# Shaping a nanobody against an AsnC/Lrp protein

The starting design is a 120-residue nanobody with no reliably predicted position on its target, an AsnC/Lrp ligand-binding-domain transcription regulator from an unclassified Methanothrix. All structures and binding outcomes here are computed, not measured.

Target: MLLPVGEKYMVIGLTMIKVRPGYERSAYSDLQKRPEVRDVYRLFGEYNFFLVMQAEGKGKFNQILKEIKDEELVIKTGPVMLTKDNDFANVAAAKTEHAVAIG

Starting nanobody: QVQLQESGGGLVQAGGSLRLSCAASGSISGWDAMGWYRQAPGKQRELVAAITSGDGTYYANSVKGRFTISRDNAANTVYLQMNSLKPEDTAVYYCNVLGFGPNRDAQEYWGQGTQVTVSS

Folding the sequences together gives this model.
């Protein structure tokens, strides 16, 4: 394992969201204010935003994802893609120098 | 400063295949994600596939099962294998970064892209 034996480590994950039409500008601003949302990248097509998120540990990461998914103006979310030793949104666990893809 | 160069487009009949390449001037291993986008005339540029530094992948529903994104860190190159092409896939294809990387401003610069034309 490349991660320490402890419960805290940085988890970096990527996902996409679609928001209600007309709310893209306010959603962009609000997402950028979240400390766990490191970057928000604008998209067109199926989704409106690509999010780069990070948090201490899988638990905190999943909590923030749930908060975003449950926002009234968010109408759907895409799959979560992990970038480091974690592949936890849809899979129990993975260990690599680089995270394994998740569907 | 990172520069990305697209290549591999062309004219192909429906059902055919093409492989696009995105060559980077610097290492791609330090970036969170890289994506392939496409833009048809009169439409906005859309993300069709992405690959993370940990080899996680994303595909738009319209291309899932037909397109495969991959990367070669030694060659500093990201690829898009496009199979079972349809006329609806006709567009200029671009690559760019998503998220953290050596030059965060690269997202604001787009190359010329590479034209993919799928005839029926």
């Amino acid at each position: 394992m490349l991660l320490p034996v402890g419960e805290k480590y940085m988890v970096i994950g990527l996902t996409m969201i679609k928001v209600r039409p007309g709310y893209e500008r306010s959603a962009y601003s609000d997402l950028q204010k979240r400390p766990e949302v490191r970057d928000v990248y604008r998209l067109f097509g199926e989704y409106n935003f690509f999010l780069v998120m990070q948090a201490e540990g899988k638990g905190k990461f999943n909590q923030i994802l749930k908060e975003i998914k449950d926002e009234e103006l968010v109408i759907k979310t895409g799959p979560v893609m992990l970038t480091k030793d974690n592949d936890f949104a849809n899979v129990a666990a993975a260990k690599t120098e680089h995270a394994v893809a998740i569907g | 400063q990172v520069q990305l160069q697209e290549s591999g487009g062309g004219l192909v009949q429906a059902g055919g295949s093409l492989r696009l390449s995105c060559a980077a001037s610097g290492s791609i291993s330090g970036w969170d994600a890289m994506g392939w986008y496409r833009q048809a005339p009169g439409k906005q540029r859309e993300l069709v596939a992405a690959i993370t530094s940990g080899d996680g992948t994303y595909y738009a529903n319209s291309v899932k099962g037909r397109f495969t994104i991959s990367r070669d860190n030694a060659a500093n190159t990201v690829y898009l294998q496009m199979n079972s092409l349809k006329p609806e896939d006709t567009a200029v294809y671009y690559c760019n970064v998503l998220g953290f990387g050596p030059n965060r401003d690269a997202q604001e610069y787009w190359g010329q892209g590479t034209q993919v034309t799928v005839s029926s």

Numbering runs sequentially along each chain, not by an antibody scheme. All mutations lie in the nanobody's binding loops, CDR1 to CDR3. Each variant is made from and compared with the working design, the best so far.

## CDR2 and its neighbouring loops

Suppose G54T in CDR2 and Q107F in CDR3 are introduced. What happens to binding? It is predicted to weaken. Both add bulk, but neither design is placed reliably enough for contacts to explain why.

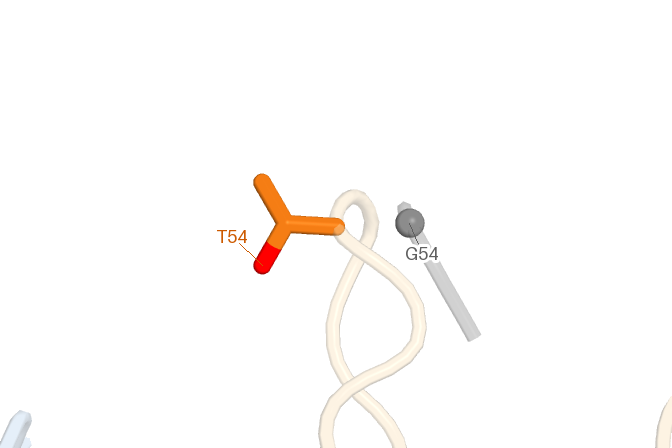
G54T, with no target residue near enough to draw; close-ups show old side chains in gray, new ones in orange and target residues in blue. Each close-up shows one of several predicted models, with close polar atoms joined by dashes; the description keeps to bonds found in a majority of the models.

Would you keep or drop S53K with Y58T, both in CDR2? Drop it; predicted binding suffers. The loop gains a positive charge and loses an aromatic ring, and the binder's placement stays uncertain.

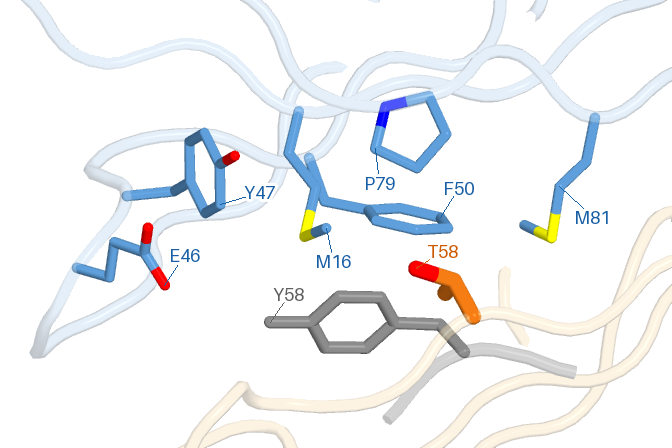
Y58T beside target Met16, Tyr47, Pro79 and Met81.

Would G54R with G56N, in CDR2, bind any differently? No, the prediction is essentially unchanged, so the working design stays. Contacts do emerge: Asn56 rests on target Leu14, and Arg54 forms a salt bridge with target Asp39. Arg54 also presses against the target's like-charged Arg38, which may offset that attraction.

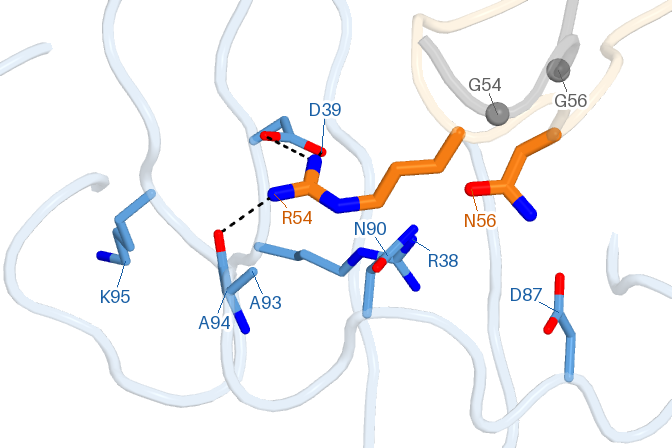
G54R and G56N, with target residues including Arg38 and Asp39.

What if Y58I in CDR2 joins L98Q in CDR3? Computed binding weakens. One position loses its ring and the other turns polar, with no dependable pose to show which matters.

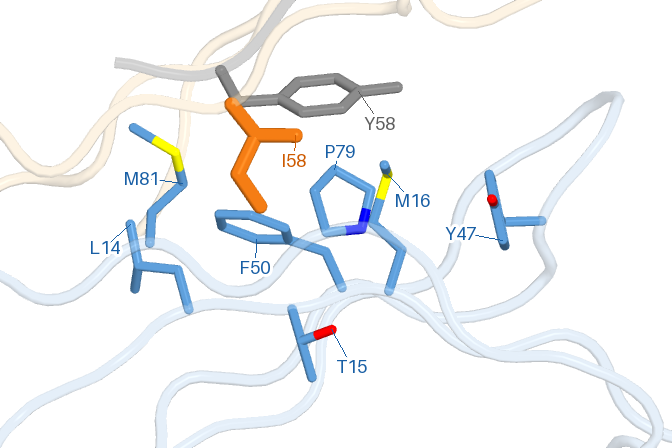
Y58I among target Leu14, Met16, Phe50 and Met81.

Is Y58G with Q107W worth keeping? No; modelled binding falls. CDR2 gives up an aromatic side chain while CDR3 gains one, and the contacts remain unknown.

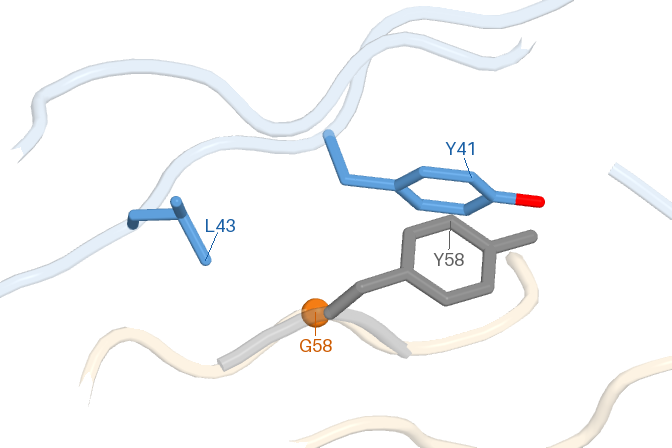
Y58G with target Tyr41 and Leu43.

Would D32F in CDR1 with G56A in CDR2 change binding? Yes, it is predicted to weaken. Both make the surface more hydrophobic, yet the nanobody still finds no definite seat.

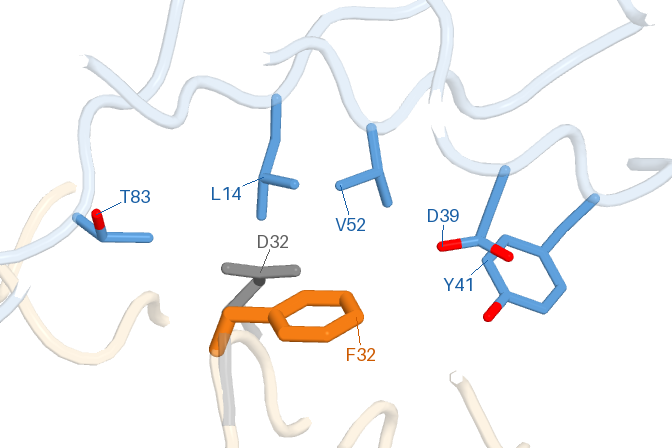
D32F near target Leu14, Tyr41, Val52 and Thr83.

Suppose CDR1 takes A33E and CDR2 takes Y58R. What follows? Predicted binding drops, with no trustworthy placement for the new charges. Every variant lacking Tyr58 has fared worse, suggesting its ring is useful, though each carries a second mutation.

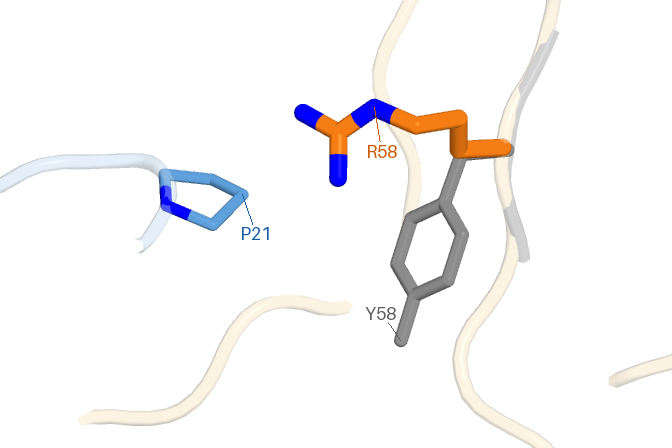
Y58R with target Pro21.

Would you keep G56D in CDR2 with P102R in CDR3? Keep it; predicted binding improves, and this becomes the working design. In a now-defined pose, Asp56 lies against target Met81 and hydrogen-bonds to the backbone of target Leu82. Arg102 only grazes target Asp39 and Ile102. Aspartate offers hydrogen-bonding side-chain atoms that glycine lacks, but either mutation could supply the gain.

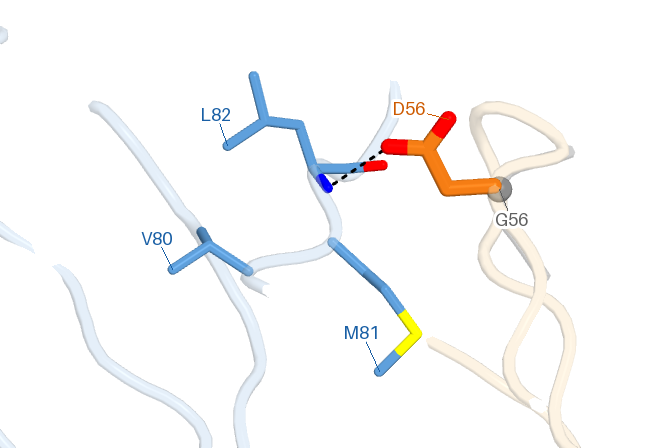
G56D beside target Val80, Met81 and Leu82.

## Around target Met81

Would D56N with L98I in CDR3 bind differently? Yes, more weakly in the prediction. Asn56 retains the aspartate's contacts, and Ile98 adds target Tyr41 to leucine's contact with target Phe50, while binder Asp32 loses its packing against target Thr83. That loss, the missing charge or isoleucine's branching could be responsible.

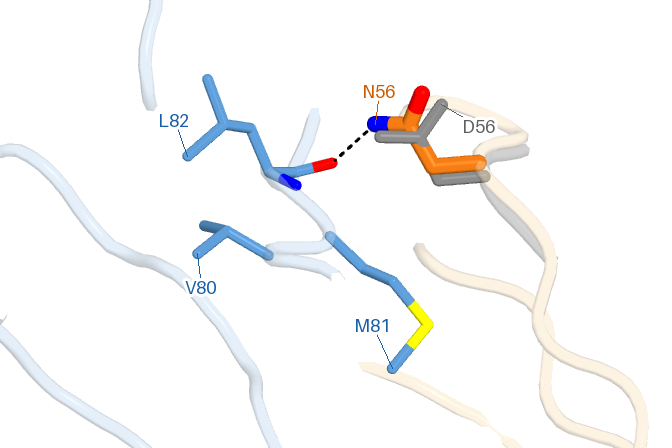
D56N beside target Val80, Met81 and Leu82.

What happens if CDR2 receives D56G and T57L? Binding is expected to decline. Gly56 loses the hydrogen bond and only brushes target Met81 and Leu82, while Leu57 reaches that methionine no better than threonine. Binder Thr52 gains packing against target Leu14, apparently too little to compensate.

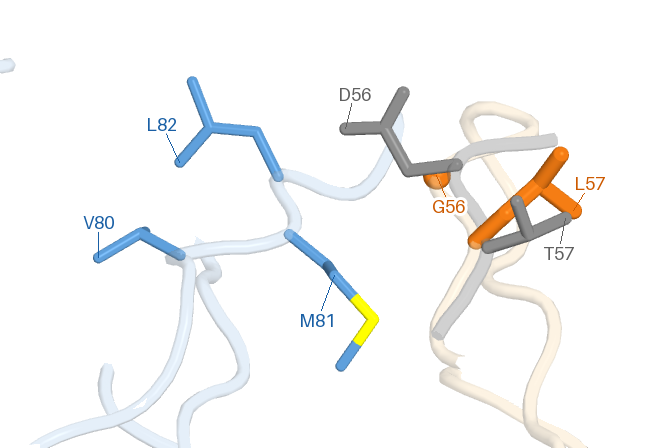
D56G and T57L with target Val80, Met81 and Leu82.

## CDR3 and the target's strands

Would you keep or drop D32N in CDR1 with D105P in CDR3? Keep it; computed binding improves, and both carry forward. Asn32 gives up a salt bridge to target Arg38 and most contact with target Thr83. Pro105 just skims that arginine, where Asp105 had no steady partner.

The pose shifts, bringing binder Phe100 onto target Leu14 and Val52, and binder Glu108 onto target Tyr41. This packing may outweigh the losses, which include contacts made by binder Leu98 and Gly99.

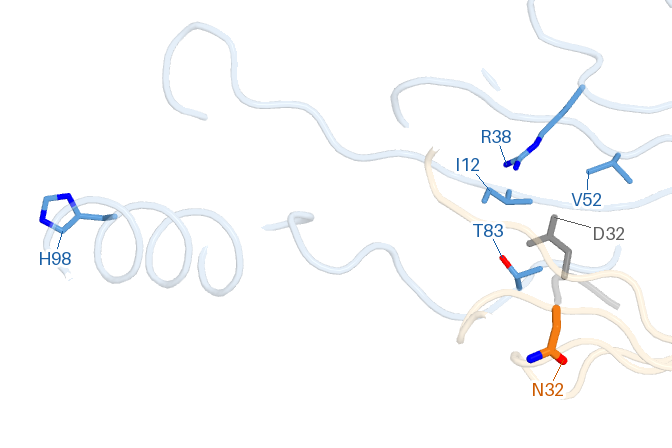
D32N near target Ile12, Arg38 and Thr83.

Would T57F in CDR2 with G101W in CDR3 alter binding? Yes, it is predicted to be far weaker. Thr57 had only light contact with target Met81, while the Gly101 backbone hydrogen-bonded to target Arg38. Now no reliable pose remains. Tryptophan may not fit where glycine approaches so closely, though Phe57 could also contribute.

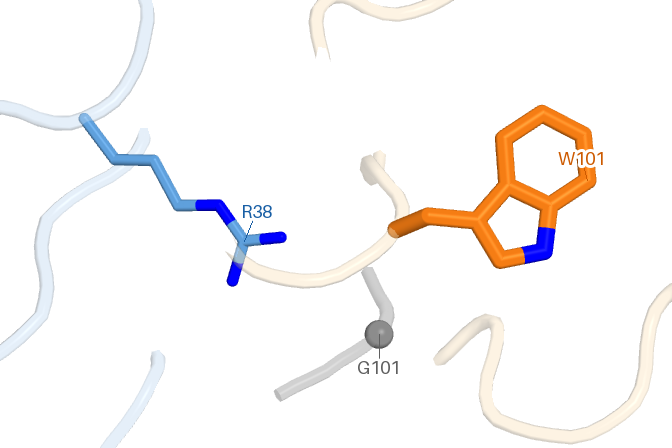
G101W overlaid on the earlier pose, beside target Arg38.

Suppose F100L and G101T enter CDR3 together. How does binding respond? It is predicted to fall. Phe100 nestled among target Ile12, Leu14, Val52 and Thr83; in the shifted pose, Leu100 merely brushes target Arg38, Asp39 and Tyr41. Thr101 loses glycine's backbone hydrogen bond. Binder Leu98 and Gly99 regain contacts, but binder Tyr58 and Glu108 lose some.

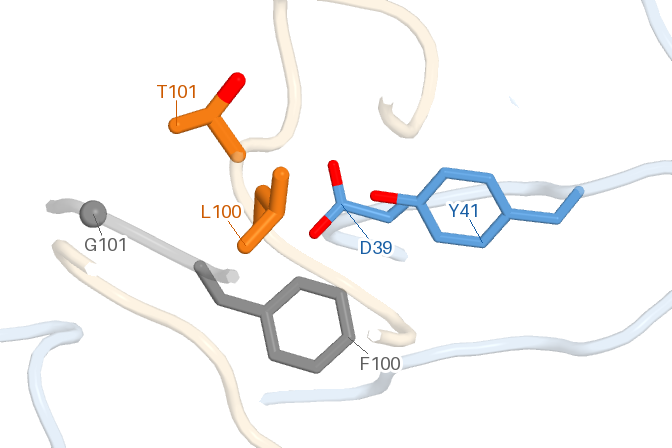
F100L and G101T with target Asp39 and Tyr41.

Would you keep F100L paired with E108Q, also in CDR3? Yes; predicted binding improves, making this the working design. As the pose shifts, Leu100 holds target Ile12 and Val52 and adds a backbone hydrogen bond to target Arg38. Gln108 eases away from target Tyr41, and binder Leu47 leaves target Phe50. The opposite outcomes with F100L suggest that its partner matters, perhaps through preserving Gly101 or removing the charge at 108.

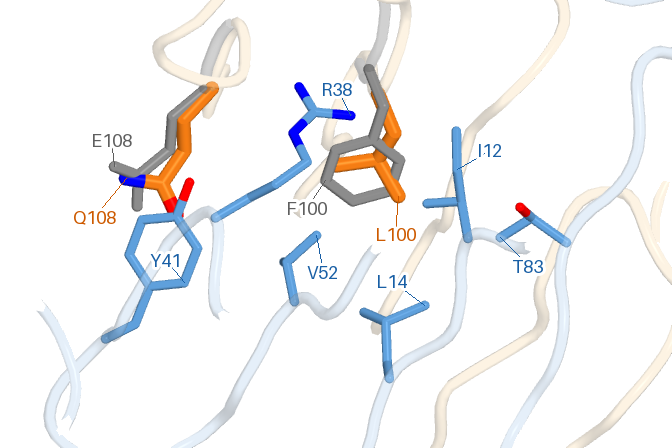
F100L and E108Q with target Ile12, Arg38, Tyr41 and Val52.

Would L100V with N103M, both in CDR3, make a difference? Yes, modelled binding weakens. Both positions lose steady contact, including their backbone hydrogen bonds to target Arg38, as the binder shifts its Leu47 and Leu98 onto target Phe50. Valine may be too short to reach target Ile12 and Val52.

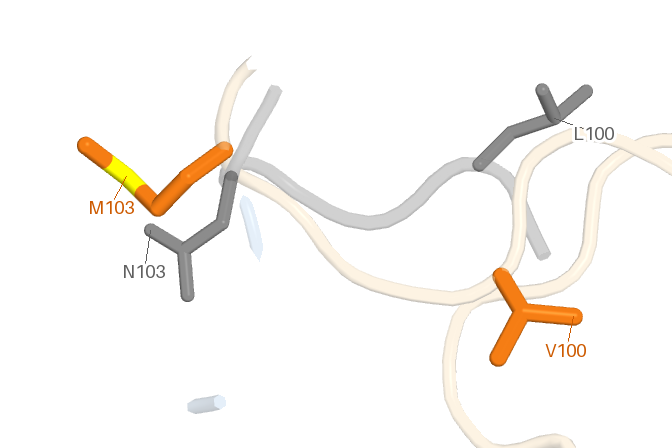
L100V and N103M, with no target residue close enough to show.

## CDR1 and the region around target Phe88

What if I28V and N32L are introduced into CDR1? Little change is predicted, and neither is retained. The shorter Val28 loses target Phe88, while Leu32 settles against target Ile12 and Thr83, where asparagine made only light contacts. The shifted pose adds contacts at binder Thr52, Pro105 and Ala106 but costs Leu100 some, so gains and losses may cancel.

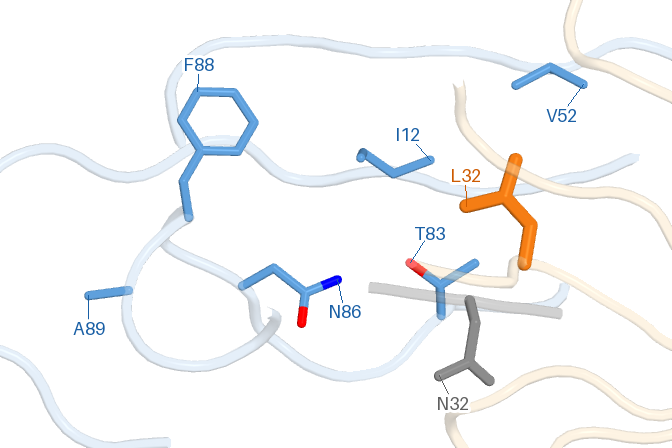
N32L near target Ile12, Thr83 and Phe88.

Would you keep or drop S29E in CDR1 with T57S in CDR2? Either way, predicted binding hardly moves, so the working design stands. Glu29 loses a faint contact with target Ala89, and Ser57 grazes target Met81 as threonine did. With a pose shift, binder Leu98 gains target Phe50 while binder Ser53 loses its hydrogen bond to target Lys84.

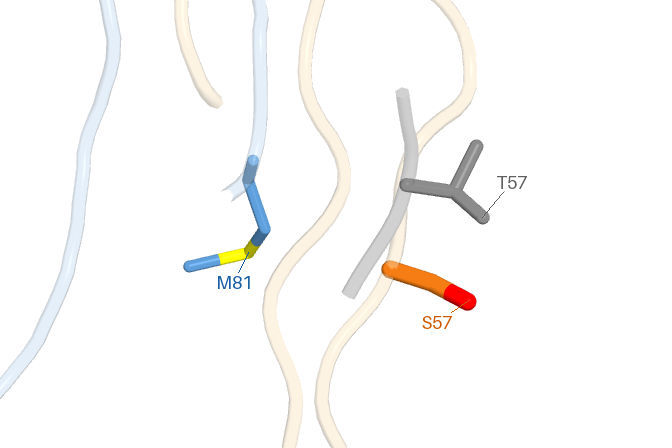
T57S beside target Met81.

Would G30R in CDR1 with Q108L in CDR3 bind any differently? Yes, more weakly, as modelled. The pose moves and Leu108 sits more firmly against target Tyr41, but Arg30 loses glycine's backbone-to-backbone hydrogen bond with target Asn86 and only skims target Asp85. Glycine may allow a close approach that arginine cannot.

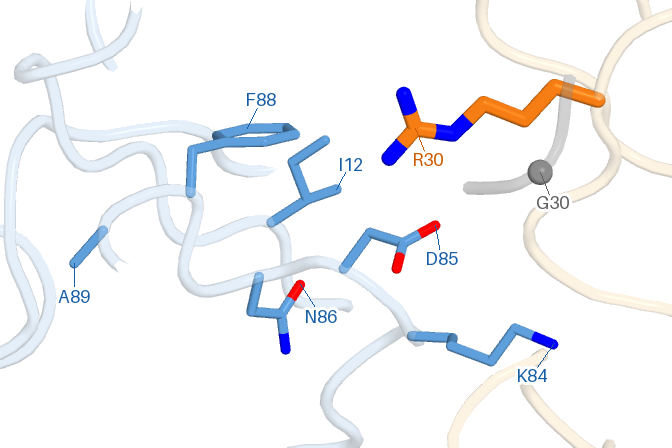
G30R near target Asp85, Asn86 and Phe88.

## The whole interface

The best design carries D32N, G56D, F100L, P102R, D105P and E108Q. Its predicted binding is far better than the starting design's, with moderate confidence in the interface.

Final nanobody: QVQLQESGGGLVQAGGSLRLSCAASGSISGWNAMGWYRQAPGKQRELVAAITSGDDTYYANSVKGRFTISRDNAANTVYLQMNSLKPEDTAVYYCNVLGLGRNRPAQQYWGQGTQVTVSS

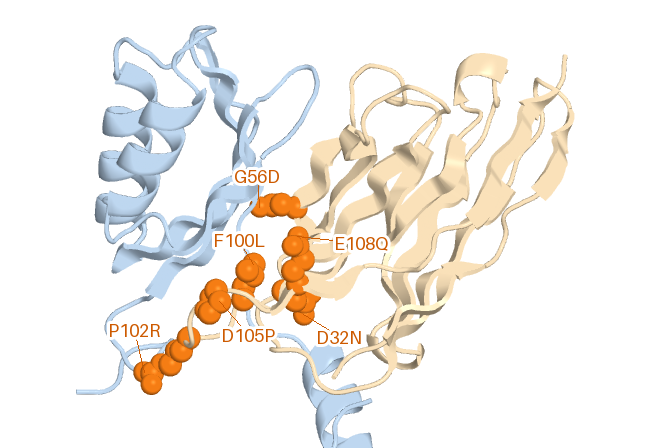
The final complex, target pale blue and binder pale orange, with mutated side chains as orange spheres.

The predictions favor hydrophobic packing supported by backbone hydrogen bonds. In CDR1, Ile28 and Met34 meet target Phe88, Trp31 covers target Ile12 and Thr83 through Asp85, and the small Gly30 bonds to target Asn86.

In CDR2, they favor an aromatic Tyr58 against target Met16, Pro79 and Met81. The short polar side chains of Thr52, Ser53 and Asp56 bond to the target backbone at Leu82 and Lys84.

In CDR3, they favor a hydrophobic residue at 100 long enough to reach target Ile12 and Val52, with glycine at 101 and the backbones of 100, 101 and 103 bonding to target Arg38. Binder Leu98 supplies packing against target Tyr41.

The predictions argue against replacing Tyr58, enlarging Gly30 or Gly101, or shortening position 100 to valine. Because every variant pairs two mutations, each of these preferences remains an inference.